Mutating a nanobody against archaeal YciH

The target was the stress response translation initiation inhibitor YciH from Archaea.

Target sequence: MEMRRFGKPTTVVEGLKMSERDLHELARKMKKGLAAGGTVKDGIILLQGDHRENAAKILVESGFSQGSIEIL

Starting nanobody, numbered sequentially rather than by an antibody scheme: EVQLVESGGGLVQAGGSLRLFCAASGFSFSDYSMAWLRQAPGKRREWVAYINTGGATLYADSVRDRFTISRDNAKNTVSLQMNSLKPEDTAIYFCAARAKRTGYYVVLLDYFDHWGQGTQVTVSS

In silico complex, binder last:
Amino acid sequence: MEMRRFGKPTTVVEGLKMSERDLHELARKMKKGLAAGGTVKDGIILLQGDHRENAAKILVESGFSQGSIEIL
Amino acid sequence: EVQLVESGGGLVQAGGSLRLFCAASGFSFSDYSMAWLRQAPGKRREWVAYINTGGATLYADSVRDRFTISRDNAKNTVSLQMNSLKPEDTAIYFCAARAKRTGYYVVLLDYFDHWGQGTQVTVSS
Repeated sequence: MEMRRFGKPTTVVEGLKMSERDLHELARKMKKGLAAGGTVKDGIILLQGDHRENAAKILVESGFSQGSIEIL
Repeated sequence: EVQLVESGGGLVQAGGSLRLFCAASGFSFSDYSMAWLRQAPGKRREWVAYINTGGATLYADSVRDRFTISRDNAKNTVSLQMNSLKPEDTAIYFCAARAKRTGYYVVLLDYFDHWGQGTQVTVSS
């Protein structure tokens, strides 16, 4: 039996040191690439669903070093 | 040892206010993101408010204009000011902490390393 989720998960991407404009552009890329809803609030990207692995992949594809990315 | 101890809960009439406090010890408080979550009877635990190490805040839509999270790194406390309380705010409220990581990180919003035992808030109609 597949595990049943308790509540709707939300993925949070933090630690990004970029302009508000660039952050929104990154969030738009993630939302499109993951087919997920999401928003940016106070320097934090929020994505509806558990997209931790794939969001990290998008960070790497966007030029972030994988060694600087932690998935929790 | 890590301890998170909530206080300030109680019984209040709808429309009233309460301020919850969470006293933290056993870790370097300024290096932790803090949050309040709540669990009503028969429902899943839900996040309510979040404050990271830099002071950025997030709120659940159901509480955004009524609740305010704040932290005092000198006193190792996080608080939740709850205004305009409604019966649906009735729940056990938990303080939670998550260690800051170096670099960039991706996490579930309700993932925390440490949890308090909770304080009951009851809002009567």

All structures, and the effect of each mutation on binding, were computed rather than measured.

1. Modeling suggested that, upon Y105N and V106I in CDR3, the binder gained affinity for the target. N105 kept the backbone hydrogen bond to target E14 but gave up the tyrosine's side-chain contacts. Valine at 106 had touched target V13 and R52, whereas isoleucine also reached A55, A56, L59 and I69. Fuller hydrophobic packing may have outweighed the losses, which included a salt bridge from binder R101 to target E70, though neither mutation was tested alone. This became the working design.

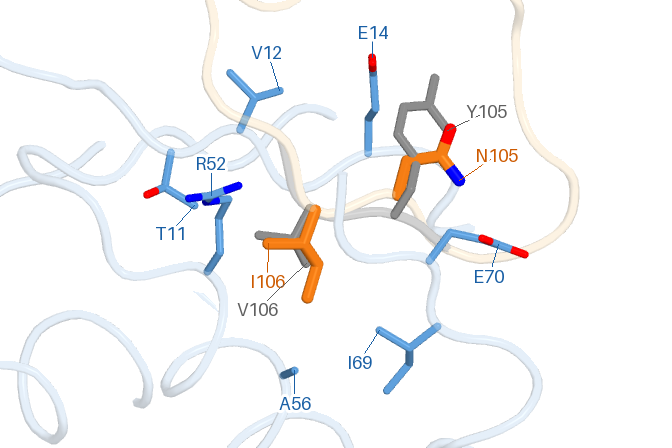
V106I and Y105N near target E14, R52, A56 and I69, with old side chains gray, new ones orange and target residues blue. Throughout, dashed lines are the polar contacts of just the one model drawn; only those that persist from model to model count as bonds in the text.

2. The next design combined F29V in CDR1 with Y104I in CDR3, and the predicted result was a gain over the working design. Position 29 made no lasting target contact in either form. I104 preserved the backbone hydrogen bonds to target S68 and E70 and still lay against L16 and F64, while trading side-chain contacts with G15 and S68 for I69. A compact aliphatic group plausibly suited this nonpolar patch. Both mutations were carried forward.

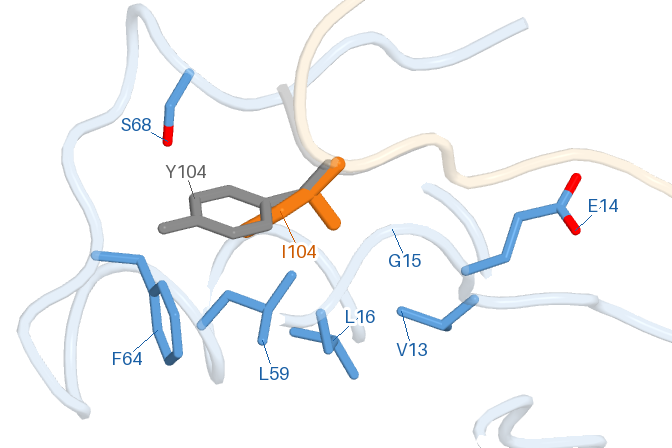
Y104I beside target G15, L16, F64 and S68.

3. For L58V in CDR2 with L108I in CDR3, binding was expected to fall. The shorter V58 still met target K41 and L46 but no longer reached I44. I108 added target P9 and T11 to its contacts with D50 and R52. Lost reach at 58 was one possible cause, although branching at 108 could also have contributed. Both leucines stayed.

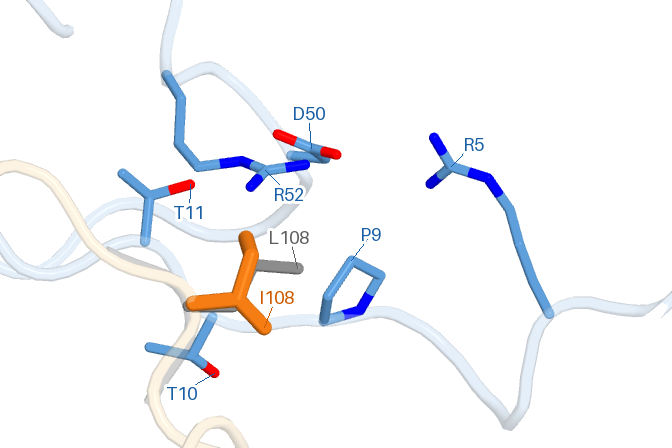
L108I among target P9, T11, D50 and R52.

4. On its own, L58Y was predicted to make the binder stick far less tightly. Tyrosine kept target L46 but left K41 and I44 for T39, and binder Y50 and N52 lost their hydrogen bonds to target E14. The bulky ring seemed to disturb the seating of CDR2 as a whole, and the mutation was dropped.

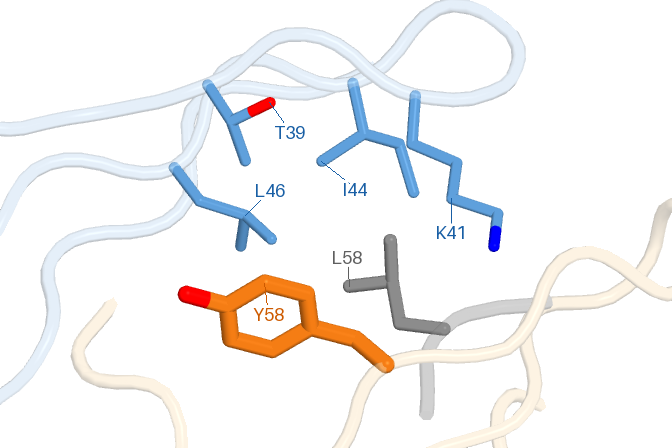
L58Y with target T39, K41, I44 and L46.

5. Computation placed the CDR3 pair I104S and L108G far below the working design. No reliable bound arrangement emerged, so the new contacts could not be read. The mutations removed the hydrophobic groups that had rested against target L16, F64 and I69 and against D50 and R52, probably leaving the loop poorly anchored. Neither was kept.

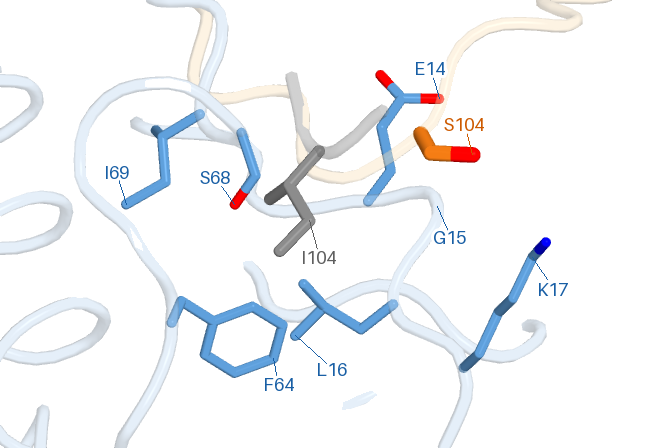
I104S shown with target L16, F64, S68 and I69.

6. With T57I in CDR2 and L109K in CDR3, modeling suggested that the binder retained its affinity. The backbone of residue 57 still bonded to target D42, and that of 109 to target T10. Lysine also lay along T10 and V12 as leucine had, its methylene groups presumably supplying a similar surface. The working design was unchanged.

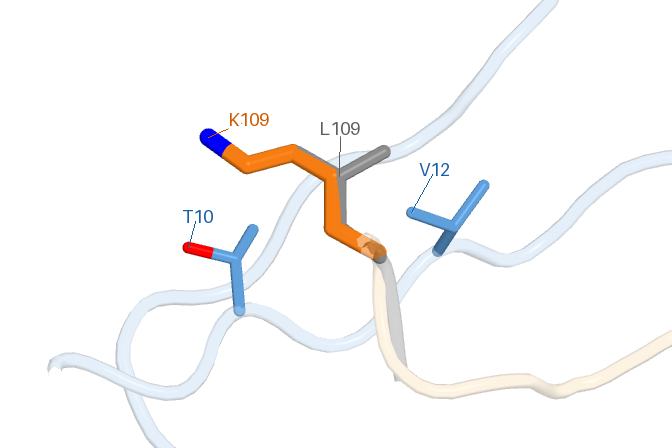
L109K next to target T10 and V12.

7. Binding was examined for I104H alone, and the computed result was a large loss. Histidine maintained the backbone bonds to target S68 and E70 and added a hydrogen bond to the backbone of G15, but lost contact with I69. Placing a polar ring against target L16 and F64 likely cost more than the new bond returned. Isoleucine was retained.

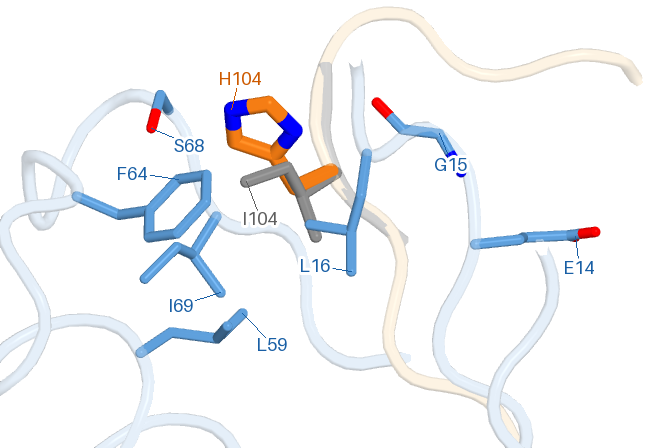
I104H near target G15, L16, F64 and I69.

8. For L108N and F112I, both in CDR3, the model expected binding to fall sharply. N108 touched target R52 but no longer D50, while position 112 had no steady contact before or after. Binder V107 also lost its packing against target V12, and binder N52 its bond to target E14. Either poorer coverage at 108 or altered internal support from 112 could have unsettled the interface. The pair was discarded.

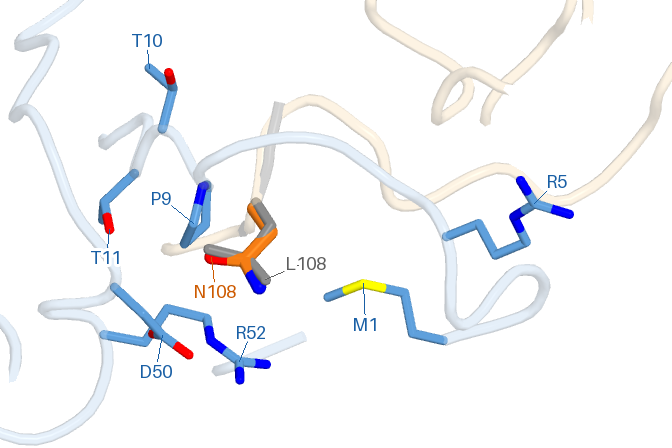
L108N beside target P9, T10, D50 and R52.

9. Together, I104P and I106V in CDR3 were predicted to leave the binder sticking about as before. Proline, which has no amide hydrogen, lost the backbone bond to target S68 and the contact with I69, but still covered L16 and F64. V106 withdrew from target A55, L59 and I69. New contacts from binder N105 to target E14 and E70, or a stiffer loop, may have compensated. The working design kept both isoleucines.

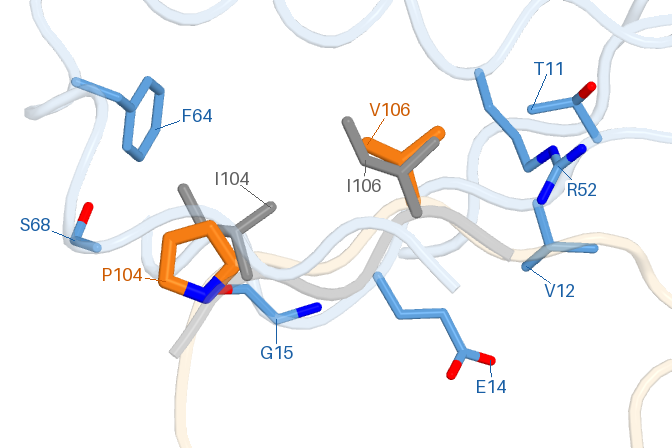
I104P and I106V with target V12, R52, F64 and S68.

10. Pairing I104L with I106V put predicted binding below that of the working design. L104 reached target L59 but lost the backbone bond to S68, and the side chain of V106 met only target V13 and R52. This design differed from the previous one only at 104, so leucine appeared less suitable there than proline, perhaps because it restrained the backbone less. It was set aside.

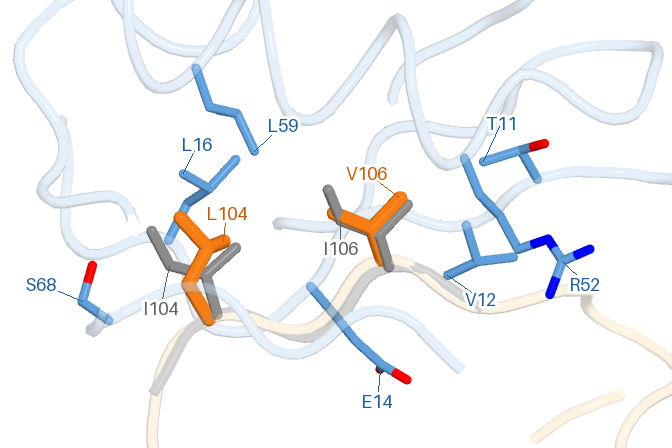
I104L and I106V near target L16, R52, L59 and S68.

11. Modeling suggested that, upon T57G and L58Y in CDR2, the binder lost much of its affinity. The backbone bond from 57 moved from target D42 to K41. Tyrosine this time kept the leucine's partners and bonded to the K41 backbone, yet binder N52 lost its bond to target E14 and binder A56 parted from target I44. Glycine's flexibility apparently did not make room for the ring, and neither mutation was adopted.

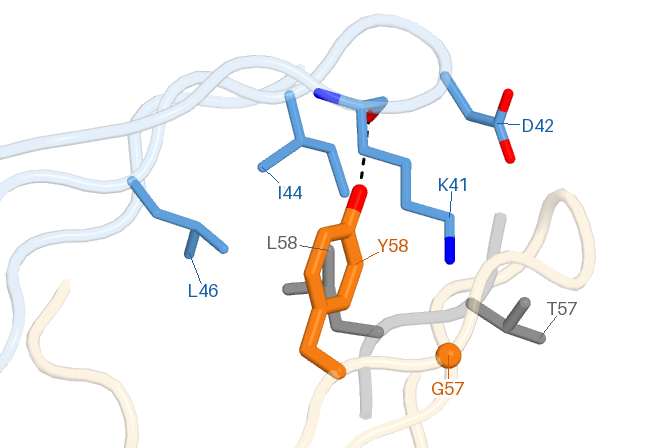
T57G and L58Y beside target K41, D42, I44 and L46.

12. For the CDR3 mutation T102P, the computed result was a gain in binding over the working design. Proline, like threonine, only grazed target E70, but nearby binder I104 now reached target L59. The ring may have held the loop in a shape that seated I104 better. T102P joined the working design.

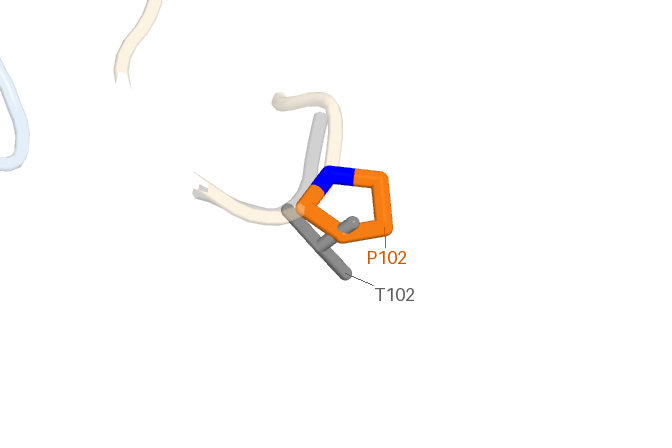
T102P, with no target residue close enough to be drawn.

13. With L108H and D110Q in CDR3, binding was expected to hold. Histidine kept the contacts with target D50 and R52, formed hydrogen bonds to both and reached M3. Q110 settled against target F6, which aspartate had only brushed, and the binder's framework gained contacts with target R4, R5 and F6. The cost of stripping water from polar groups may have offset these additions, and the pair was not carried forward.

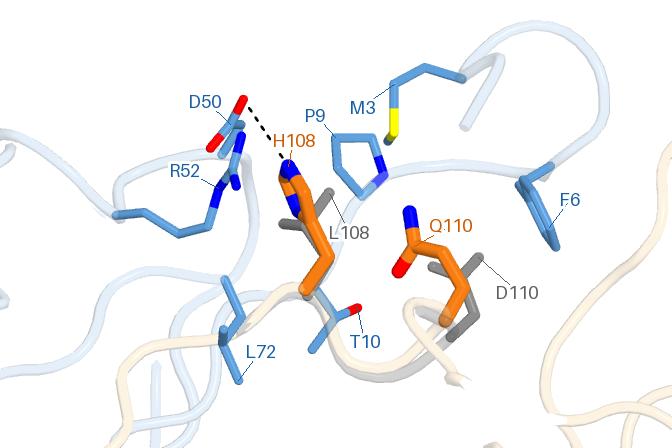
L108H and D110Q among target M3, F6, D50 and R52.

14. Put simply, D113E in CDR3 was predicted to make the binder stick more tightly. Neither aspartate nor the longer glutamate made a persistent contact with the target, so the contacts did not explain the gain. The mutation entered the working design.

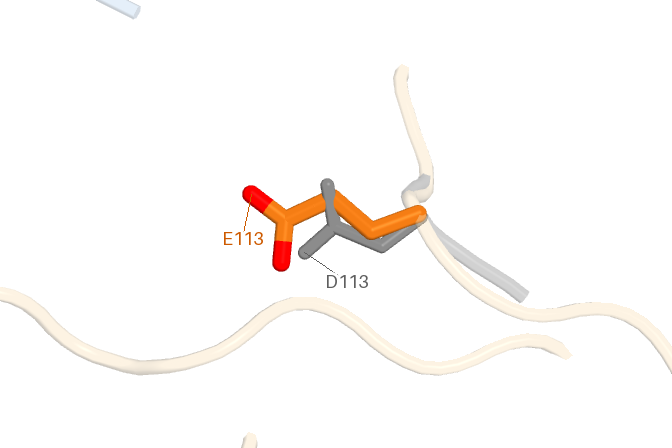
D113E, with no target residue within drawing distance.

15. The calculations placed L58W in CDR2 with V107P in CDR3 far below the working design. Both residues kept their partners: target K41, I44 and L46 for 58, and target V12 and L72 for 107. However, binder N52 lost target E14, binder A56 lost target I44, and binder I106 lost target A55. The CDR2 losses echoed those seen with tyrosine, suggesting crowding by the ring, although proline may have shared the blame. Both were rejected.

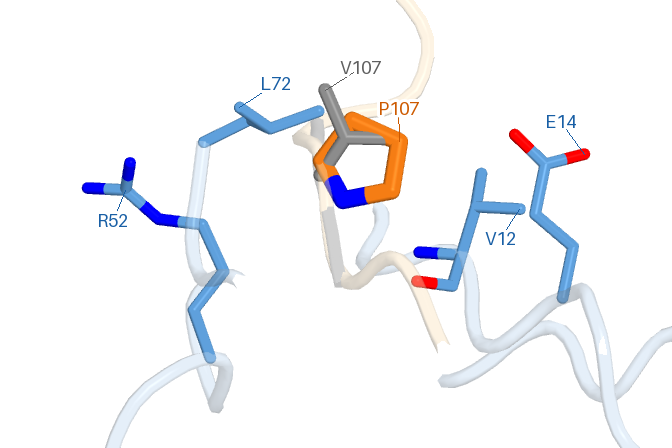
V107P with target V12, E14, R52 and L72.

16. Upon Y50F in CDR2 and P102I in CDR3, the modeled affinity dropped steeply. Without its hydroxyl, residue 50 could not hydrogen-bond to target E14, and I102 lost the proline's faint contacts. Binder N52 also released E14, and binder A56 and L58 left target I44, although binder R101 regained its salt bridge to target E70. A broken polar network and a looser loop could each have contributed. Y50 and P102 remained.

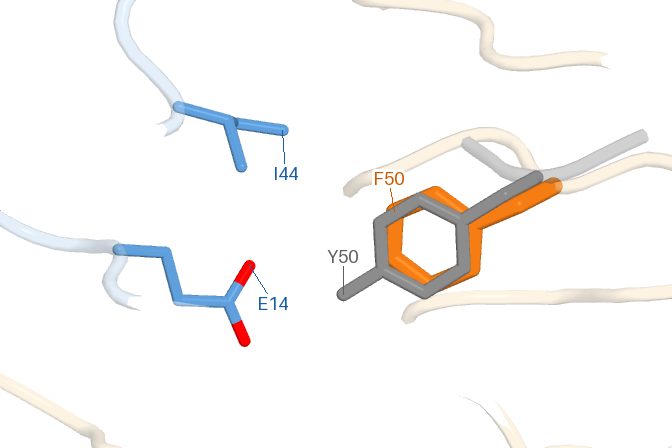
Y50F next to target E14 and I44.

17. Binding was examined for G55K in CDR2, and the prediction was parity with the working design. Neither glycine nor lysine engaged the target steadily, so the added charge probably faced solvent. The mutation was not kept.

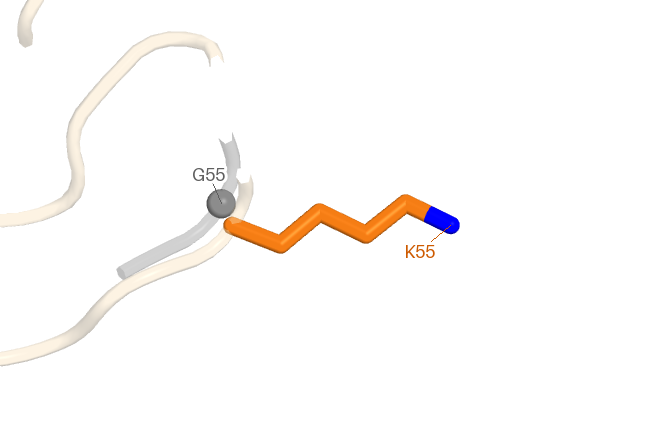
G55K, with no target residue near enough to show.

The best design overall was design 14, which carried F29V, T102P, Y104I, Y105N, V106I and D113E. It was predicted to bind far better than the starting nanobody, through a confidently modeled interface.

Final sequence: EVQLVESGGGLVQAGGSLRLFCAASGFSVSDYSMAWLRQAPGKRREWVAYINTGGATLYADSVRDRFTISRDNAKNTVSLQMNSLKPEDTAIYFCAARAKRPGINIVLLDYFEHWGQGTQVTVSS

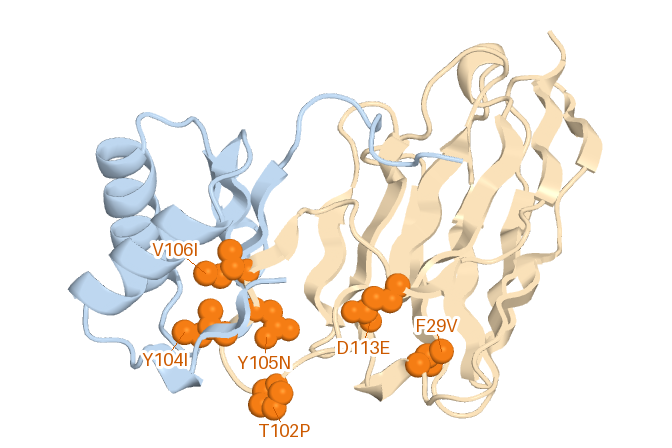
The final complex, with the target pale blue, the binder pale orange and side chains that differ from the start as orange spheres.

Against YciH, the predictions favored a CDR3 whose backbone, at 104 to 107 and 109, paired with target T10, V12 and E14 on one side and S68, E70 and L72 on the other. They favored a compact nonpolar residue at 104, with isoleucine covering target L16, L59, F64 and I69, and a branched aliphatic one at 106. Isoleucine packed most fully at 106, though valine served about as well alongside P104. Proline at 102 and glutamate at 113 each helped with little or no direct contact. Leucine suited 108, and histidine was tolerated there with D110Q. In CDR2, the predictions favored leucine at 58 against target K41, I44 and L46, and hydrogen-bond donors at 50 and 52, which joined binder R98 around target E14. Binder positions 55, 57 and 109 accepted the substitutions tried.

The predictions argued most directly against histidine at 104 and tyrosine at 58. From paired mutations, and so less certainly, they also disfavored serine or leucine at 104, valine or tryptophan at 58, glycine, asparagine or isoleucine at 108, and removal of the Y50 hydroxyl.